User: What is the target, and what kind of site does it offer?

Model: It is a LuxR family transcriptional regulator from Paenibacillaceae, possibly just one domain of it. The site is a largely helical surface with adjoining loops, mixing aromatic, polar and basic side chains.

User: Here is the target sequence: MYVIDLMPLNDVEIQKMSPVIQSFSYRYQFTQRESEILTLIAIFGLTNREIAEHCVIAEKTVKNHVANVMRKLDIRSTRMLLSLLFKHIVSFNETRPATN

And here is the starting antibody Fv: VH: EVQLQESGPSLVKPSQTLSLTCSVTGDSVTTNLWSWIRKFPGNKLEYMGYITNTGNTGYHPSLKSRISITRDTSKNQYYLQLNSVTTEDTATYYCARYLLDYWGQGTSVTVSS VL: DIVLTQSPATLSVTPGDSVSLSCRASQSVGVNLHWYQQKSHESPRLLIKYVSYRESGIPSRFSGSGSGTDFTLSINSVETEDFGMYFCQQISSSPNTFGGGTKLEIK

Predicted starting complex, target first:
């Protein structure tokens, strides 16, 4: 059973994201950049300023991406974002006895 | 447990509209994304489109002019409408959760005069 | 559209044999490739997601490998319940497409 297969912060790239994160992004139709920002927030706990520095973009651009993620999830808080991601991770890697 | 069940006519005349219902239990049309897929004679599968948890839709480009996917959140159902059908639309139609981890039983639709 | 070519079209085996089913994409799909099983008169069943992640309840004799354009579904020691159709699917680009299938049948 896999919980999450994470890379170091300096190596966060869309093509190297674990399949569970890619599946979450597919489920809610996140763009590549939105998926990266989601990971930096939910897994690494970065602030908008820290994300802006990491991604080499304006902080306002980070805020716009975060707003888009929240809208696509239909939520108003990062606590709910974490809750939805956690539920998705559990479902993605759930192990069951072999039964029909 | 998540379950999906298709319902609708098994026979539709050319030029008419095919209308199918998917009834969902064990999950909600407002918390997940939902799809329609069809399987043609000869075992060819086609992904037709989806509806999102917020009601937005996406469609296969070849169907875009005549397909509509809608939902009724109070009934926990979502629907397929395919306009102007021809015999080439004869297929088994499946509803499925967007990640395609749960499928309905499928409903066979024949388009014939 | 991304075309997925599955080979062979039909694979005749005896229970206990180990087999490999091929799916080749017309352009790279990265790891956005899934495998489904469909037995006669049943709905498709998700087997393997994202190339190599077995869905819950799928026996360990099923495994997947590959990346980019070349993908393989392996069944180690085929059992009688494994006979049926196998489809690959890509979700890398719209429209999502399926392969034409491989029929696994008893020899």
């Amino acid at each position: 059973m896999y919980v999450i297969d994470l890379m170091p912060l300096n190596d966060v790239e869309i093509q190297k994201m674990s399949p569970v994160i890619q599946s979450f992004s597919y489920r809610y139709q996140f763009t590549q950049r939105e998926s990266e920002i989601l990971t930096l927030i939910a897994i690494f706990g970065l602030t908008n300023r820290e994300i802006a520095e990491h991604c080499v973009i304006a902080e306002k651009t980070v805020k716009n991406h975060v707003a888009n993620v929240m809208r696509k999830l239909d939520i108003r808080s990062t606590r709910m974002l974490l809750s939805l991601l956690f539920k998705h991770i559990v479902s993605f890697n759930e192990t069951r006895p072999a039964t029909n | 447990e998540v379950q999906l069940q298709e319902s609708g006519p098994s026979l539709v005349k050319p030029s008419q509209t095919l209308s199918l219902t998917c009834s969902v239990t064990g999950d909600s049309v407002t918390t997940n994304l939902w799809s329609w897929i069809r399987k043609f004679p000869g075992n060819k599968l086609e992904y037709m489109g989806y509806i999102t948890n917020t009601g937005n839709t996406g469609y296969h480009p070849s169907l875009k002019s005549r397909i509509s996917i809608t939902r009724d959140t109070s009934k926990n159902q979502y629907y397929l409408q395919l306009n102007s059908v021809t015999t080439e639309d004869t297929a088994t139609y499946y509803c499925a959760r967007y990640l395609l981890d749960y499928w309905g039983q499928g409903t066979s639709v024949t388009v014939s005069s | 559209d991304i075309v997925l070519t599955q080979s062979p079209a039909t694979l005749s085996v005896t229970p206990g044999d180990s087999v490999s089913l091929s799916c080749r994409a017309s352009q790279s799909v990265g790891v956005n490739l899934h495998w489904y099983q469909q037995k006669s008169h049943e709905s498709p069943r998700l087997l393997i997601k994202y190339v190599s992640y077995r869905e819950s309840g799928i026996p360990s004799r099923f495994s997947g490998s590959g990346s980019g354009t070349d993908f393989t579904l392996s069944i180690n020691s085929v059992e009688t319940e494994d006979f049926g159709m196998y489809f690959c699917q890509q979700i890398s680009s719209s429209p999502n497409t399926f392969g034409g299938g491989t029929k696994l049948e008893i020899k």

Model: I call the antibody's heavy chain HC and its light chain LC, and number each sequentially. All structures and binding effects here are inferred by computation, not observed. The starting design has no reliably placed binding pose.

User: Does LC tyrosine 50 to isoleucine bind more tightly or more loosely than the start?

Model: More loosely, by prediction. This CDR-L2 replacement trades an aromatic ring for a branched aliphatic group. Neither design docks convincingly, so contacts cannot explain the difference.

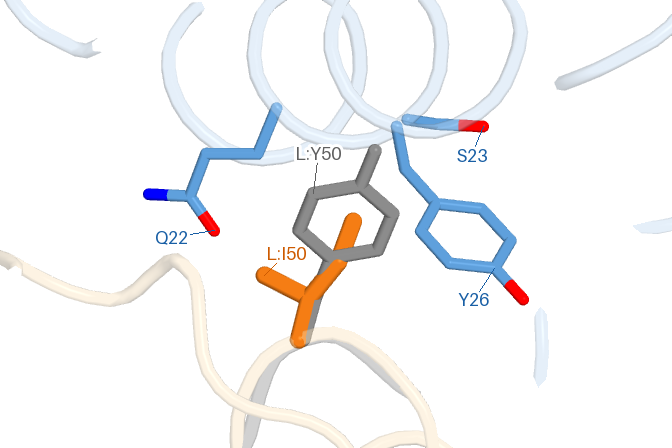
LC tyrosine 50 to isoleucine near target Gln22, Ser23 and Tyr26, with the old side chain gray, the new one orange and target residues blue. In every panel, a dashed line is a polar contact in that particular model; a bond that most other predictions lack is treated as absent in the text.

User: Summarise the effect of HC leucine 99 to serine.

Model: Reduced predicted binding. CDR-H3 gives up a hydrophobic side chain for a small polar one, but the pose stays uncertain, so no particular contact can be blamed.

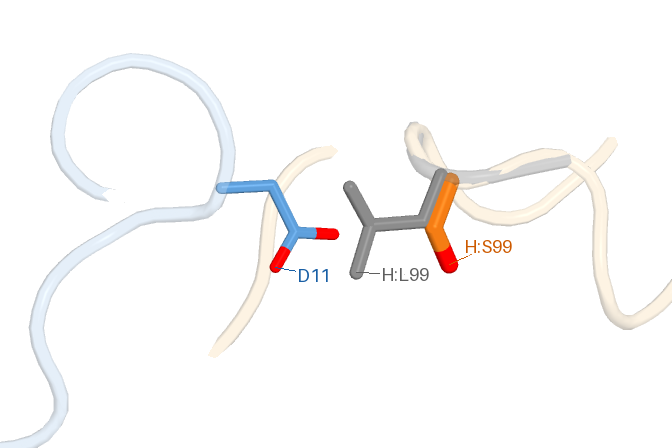
HC leucine 99 to serine, with target Asp11.

User: Where does HC threonine 52 to tyrosine stand against the start?

Model: Ahead in predicted binding. A credible pose appears, with the new CDR-H2 ring resting against target Gln29. Its greater reach and flat face probably supply a contact that threonine cannot. This mutant becomes the best design so far.

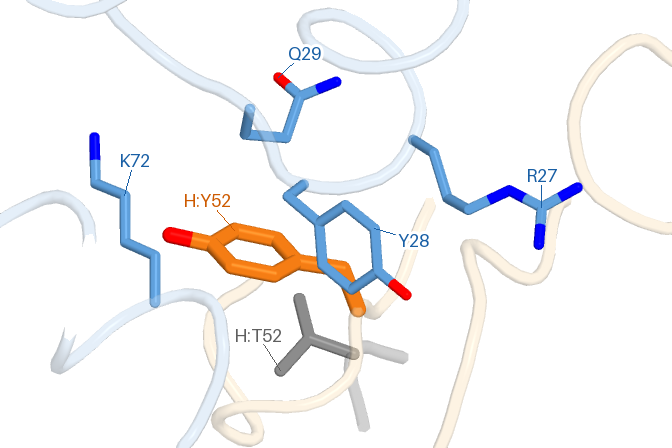
HC threonine 52 to tyrosine, with target Arg27, Tyr28, Gln29 and Lys72.

User: True or false: HC leucine 99 to serine with LC serine 56 to tyrosine costs binding.

Model: True, the predicted loss is large. HC Leu99 had lain against target Tyr26, and LC Ser56, in CDR-L2, against target Thr95; now the pose is unreliable. Losing leucine's hydrophobic contact would fit the earlier serine result, though the tyrosine may contribute.

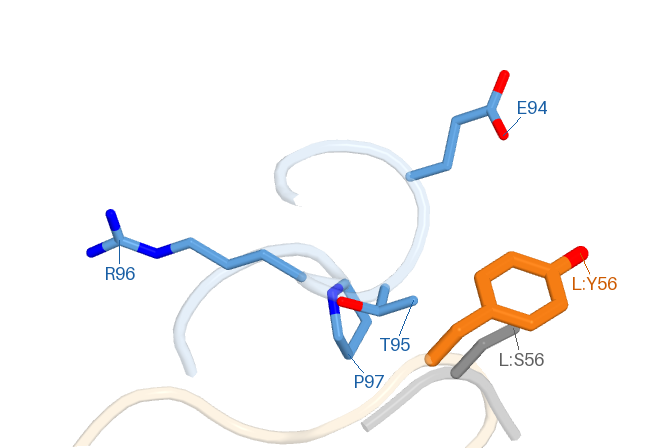
LC serine 56 to tyrosine, overlaid on the earlier pose beside target Glu94, Thr95, Arg96 and Pro97.

User: Is binding tighter or looser with HC asparagine 53 to leucine and LC tyrosine 53 to serine?

Model: Much looser, as modelled, with no dependable pose. HC Asn53 had touched target Tyr28 and hydrogen-bonded to the backbone of target Lys72, while LC Tyr53 covered target Pro19 and Phe92. Leucine's side chain cannot hydrogen-bond and serine offers little hydrophobic surface, so either could be responsible.

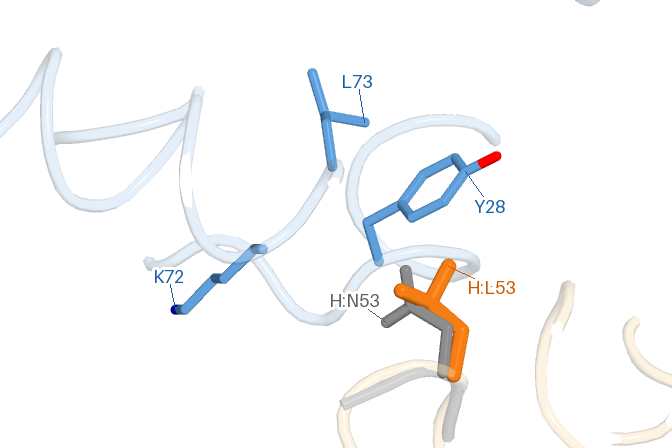
HC asparagine 53 to leucine, overlaid on the earlier pose beside target Tyr28, Lys72 and Leu73.

User: Sum up HC aspartate 101 to glutamate with LC valine 31 to isoleucine.

Model: Greatly enhanced predicted binding. In CDR-L1, Val31 only grazed target Gln22, whereas Ile31 sits against target Ser18, Pro19 and Gln22. In CDR-H3, Asp101 had no lasting contact, and Glu101 just brushes target Arg96. Isoleucine's extra carbon plausibly fills a gap along the helix, but neither replacement is isolated. Both join the best design so far.

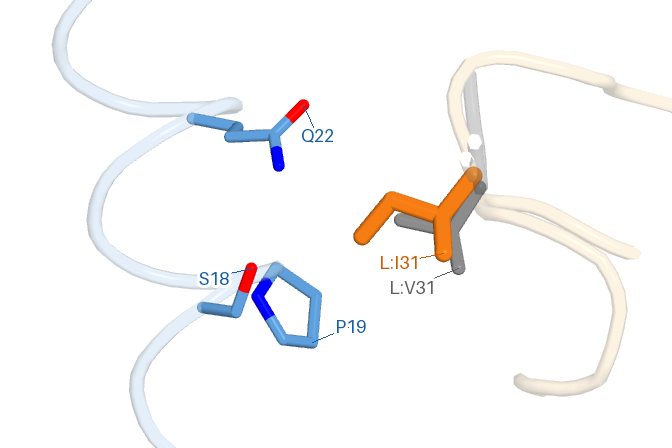
LC valine 31 to isoleucine, with target Ser18, Pro19 and Gln22.

User: Where does HC tyrosine 52 back to threonine, with LC tyrosine 50 to asparagine, stand?

Model: Far behind the best design so far in the predictions, with no settled pose. HC Tyr52 had met target Tyr28 and Gln29, and LC Tyr50 had spanned target Pro19, Gln22, Ser23 and Phe92. Small polar side chains probably cannot cover either patch, though the two effects are entangled.

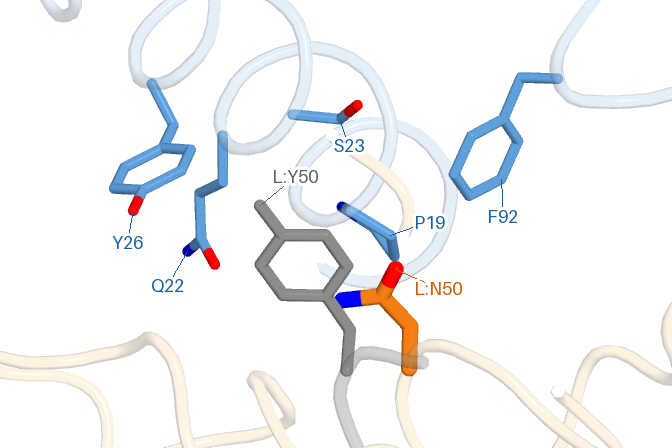
LC tyrosine 50 to asparagine, with target Pro19, Gln22, Ser23, Tyr26 and Phe92.

User: True or false: HC asparagine 32 to tryptophan with LC lysine 49 to phenylalanine weakens binding.

Model: True, computed binding falls sharply and the pose becomes doubtful. HC Asn32, in CDR-H1, had lain against target Arg27 and hydrogen-bonded to it. LC Lys49, a framework residue, had touched target Phe92 and hydrogen-bonded to its backbone. The bulky rings may forfeit those bonds or crowd the interface; the pair does not show which matters more.

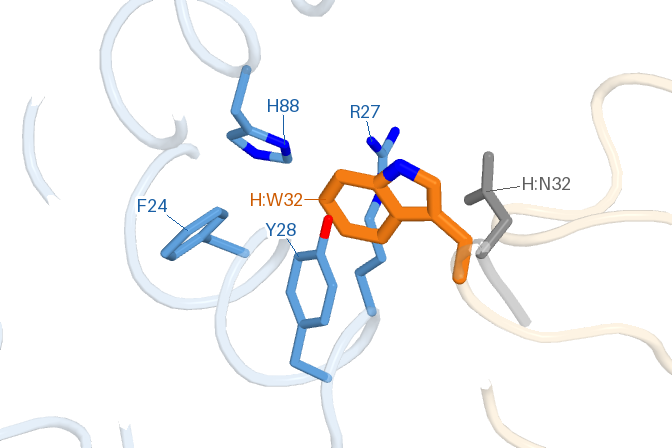
HC asparagine 32 to tryptophan, overlaid on the earlier pose beside target Phe24, Arg27, Tyr28 and His88.

User: Does LC serine 56 to glycine tighten or loosen binding?

Model: Neither; it is predicted to bind about as well. Ser56 had contacted target Thr95 and Arg96 and hydrogen-bonded to the backbone of target Glu94 and Arg96. Glycine merely skims Thr95 and Arg96. Those bonds apparently add little, perhaps because water serves this loop equally well. Serine stays.

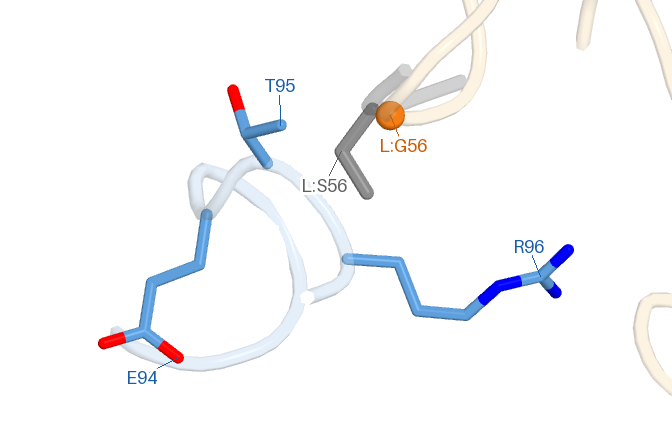
LC serine 56 to glycine, with target Glu94, Thr95 and Arg96.

User: Summarise HC asparagine 53 to threonine.

Model: Enhanced binding is predicted. Threonine keeps both the contact with target Tyr28 and the hydrogen bond to target Lys72's backbone, while HC Tyr102 loses contact with target Arg96. These contacts do not explain the gain, although a less flexible side chain might hold the bond more cheaply. Thr53 is carried forward.

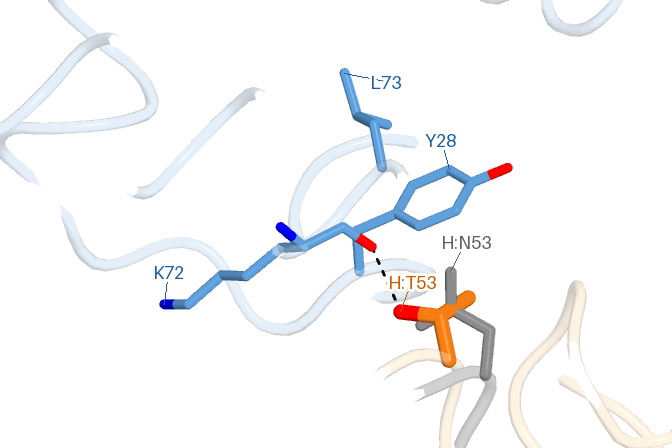
HC asparagine 53 to threonine, with target Tyr28, Lys72 and Leu73.

User: How does HC leucine 33 to glutamate with HC tyrosine 98 to isoleucine compare?

Model: It falls far behind in predicted binding and no longer docks reliably. Leu33, in CDR-H1, had nestled against target Tyr26, Arg27 and Gln29. Tyr98, in CDR-H3, had covered target Ser23, Tyr26 and Arg27 and hydrogen-bonded to the Ser23 backbone. Burying a charge may be costly even beside arginine, and isoleucine lacks both ring and hydroxyl. Either could account for the drop.

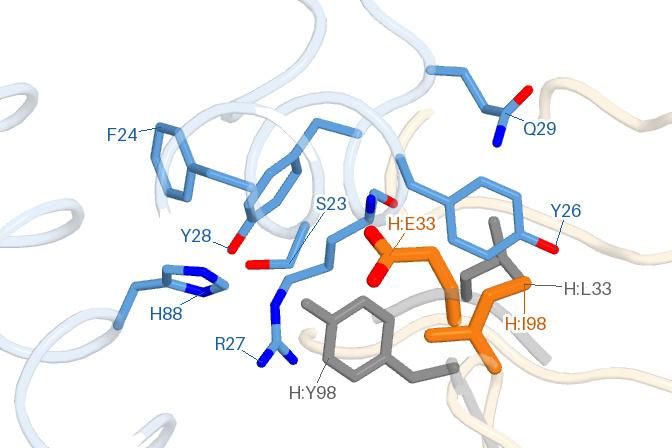
HC tyrosine 98 to isoleucine and HC leucine 33 to glutamate, overlaid on the earlier pose beside target Ser23, Tyr26, Arg27 and Gln29.

User: True or false: LC glutamate 55 to proline gives up some binding.

Model: True, and a great deal by prediction. Neither residue holds a steady contact with the target, yet the pose shifts. Proline restricts the backbone and removes an amide hydrogen, so it may reshape CDR-L2 and disturb neighbours that do make contact.

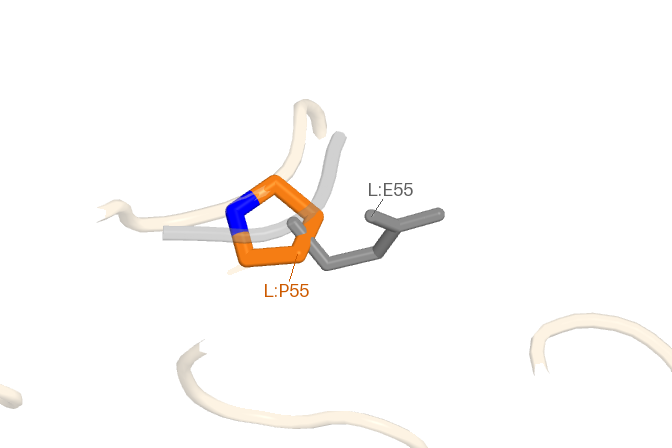
LC glutamate 55 to proline, with no target residue close enough to be drawn.

User: Is HC threonine 54 to serine a tighter or looser binder?

Model: Looser, according to the prediction. Thr54, in CDR-H2, leans on target Lys72, and serine loses that contact. Both carry a hydroxyl, so threonine's methyl group is the likely contributor.

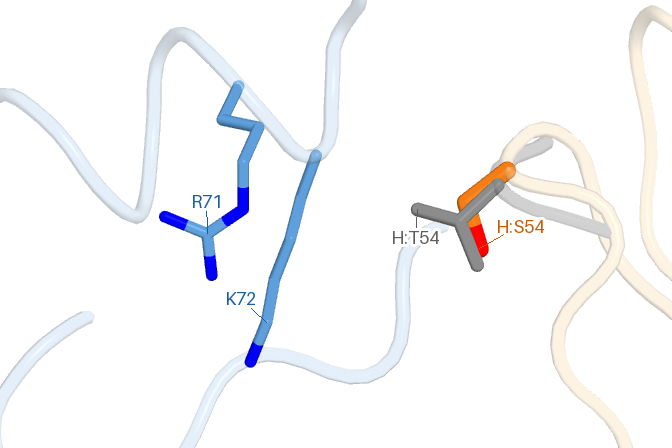
HC threonine 54 to serine, with target Arg71 and Lys72.

User: Sum up HC tyrosine 98 to alanine with LC serine 56 to tyrosine.

Model: Greatly reduced predicted binding. Ala98 only grazes target Tyr26, abandoning the contacts with target Ser23 and Arg27, and HC Thr53 loses its hold on target Tyr28 and Lys72. LC Tyr56 lies against target Glu94, Thr95 and Arg96, where serine had only faint contact, but that does not rescue the mutant. The missing HC ring is the likelier cause, though it is not isolated.

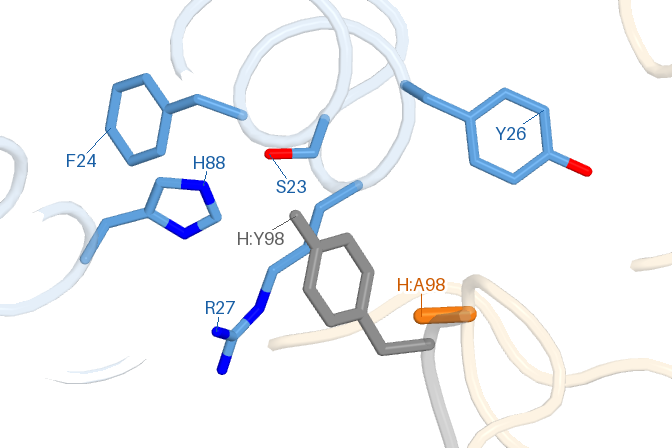
HC tyrosine 98 to alanine, with target Ser23, Phe24, Tyr26, Arg27 and His88.

User: Where does LC glutamate 55 to aspartate stand?

Model: Level with the best design so far in predicted binding. Neither acid contacts the target consistently. Tolerance of a shorter side chain fits the idea that proline's trouble lies in the backbone. Glutamate stays.

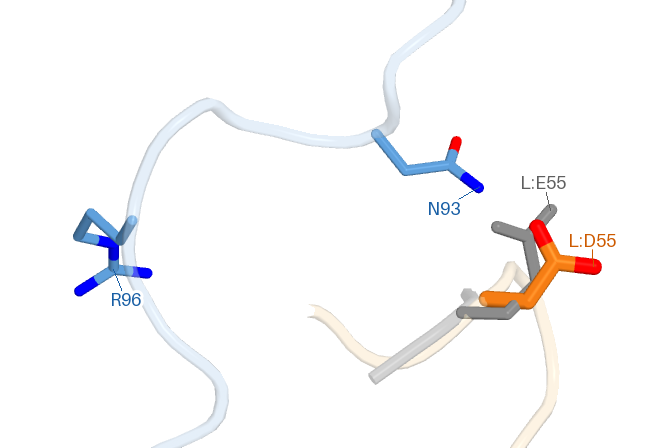
LC glutamate 55 to aspartate, with target Asn93 and Arg96.

User: True or false: LC tyrosine 50 to leucine costs binding.

Model: True, the modelled loss is large, and no trustworthy pose remains. This single replacement removes the ring spanning target Pro19, Gln22, Ser23 and Phe92. Together with the isoleucine result, it suggests that hydrophobicity alone is insufficient and tyrosine's broad, flat shape matters.

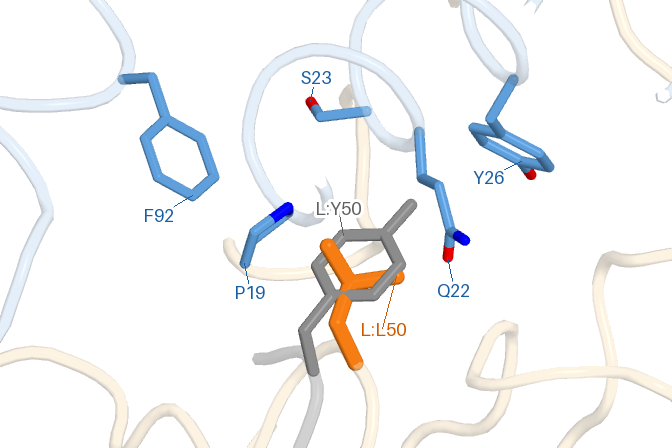
LC tyrosine 50 to leucine, with target Pro19, Gln22, Ser23, Tyr26 and Phe92.

User: Do HC asparagine 32 to aspartate and HC glutamate 101 back to aspartate make binding tighter or looser?

Model: Looser, as computed. Asp32 still lies against target Arg27, with a salt bridge in place of asparagine's hydrogen bond. Asp101 brushes target Arg96, where Glu101 now has no lasting contact, and HC Tyr98 gains contact with target His88. These additions do not explain the decline. Stripping water from Asp32 might outweigh its salt bridge, or reverting position 101 might be the cost.

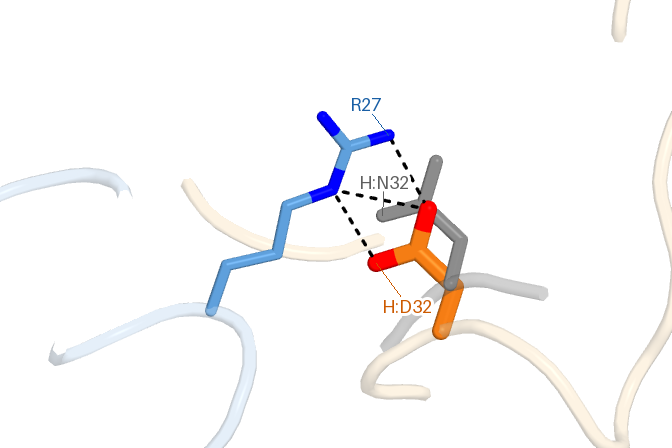
HC asparagine 32 to aspartate, with target Arg27.

User: Summarise LC serine 56 to leucine.

Model: Essentially unaltered predicted binding. Leucine rests on target Thr95, whereas serine only skims target Glu94 and Thr95 in this design. As with glycine, changing the contact with this loop seems to matter little, and serine stays.

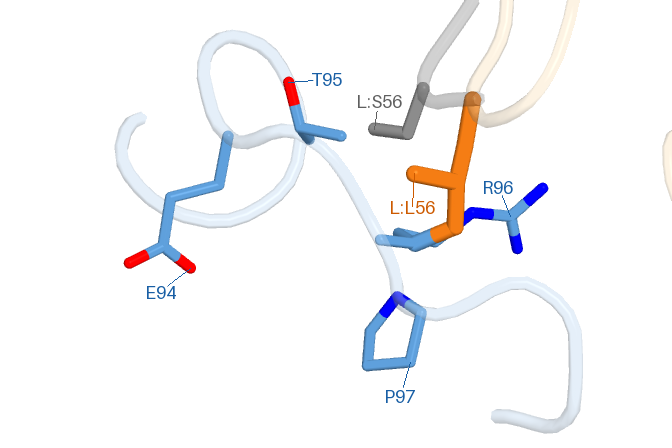
LC serine 56 to leucine, with target Glu94, Thr95, Arg96 and Pro97.

User: Which design is best overall?

Model: The one carrying HC Tyr52, HC Thr53, HC Glu101 and LC Ile31. It is predicted to bind far better than the start, with moderate confidence in its interface.

Its sequence is: VH: EVQLQESGPSLVKPSQTLSLTCSVTGDSVTTNLWSWIRKFPGNKLEYMGYIYTTGNTGYHPSLKSRISITRDTSKNQYYLQLNSVTTEDTATYYCARYLLEYWGQGTSVTVSS VL: DIVLTQSPATLSVTPGDSVSLSCRASQSVGINLHWYQQKSHESPRLLIKYVSYRESGIPSRFSGSGSGTDFTLSINSVETEDFGMYFCQQISSSPNTFGGGTKLEIK

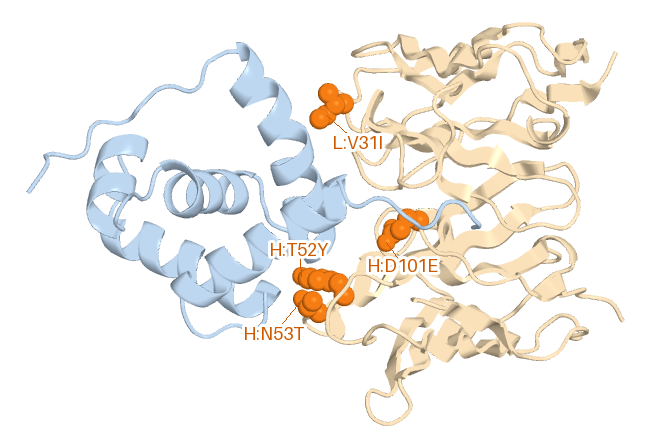
The final complex, with the target pale blue, the binder pale orange and side chains that differ from the start as orange spheres.

User: What does this target want from a binder?

Model: The predictions favor broad coverage of the target stretch from Ser18 to Gln29, flanked by contacts with its Lys72 and Phe92. Single replacements give the clearest support: tyrosine at LC 50 over target Pro19, Gln22, Ser23 and Phe92, tyrosine at HC 52 against target Tyr28 and Gln29, and threonines at HC 53 and 54 beside target Lys72. Hydrophobic HC Leu99 is also preferred to serine, and it meets target Tyr26.

Paired replacements suggest, less firmly, keeping aromatic HC Tyr98 and hydrophobic HC Leu33 around target Tyr26 and Arg27, with neutral, polar HC Asn32 at that arginine. They likewise favor LC Ile31 along the helix, accompanied by HC Glu101, and LC Lys49 and Tyr53 by target Phe92. Hydrogen bonds from HC Tyr50 to target Gln29, LC Asn32 to target Gln22 and LC Asn96 to target Tyr26 appear in the model but are untested.

The predictions argue against trading the contacting tyrosines for smaller residues, putting proline at LC 55, or assuming that an added salt bridge helps. LC 56 accepts glycine or leucine without predicted gain, so extra contact with the target loop around Thr95 seems to offer little.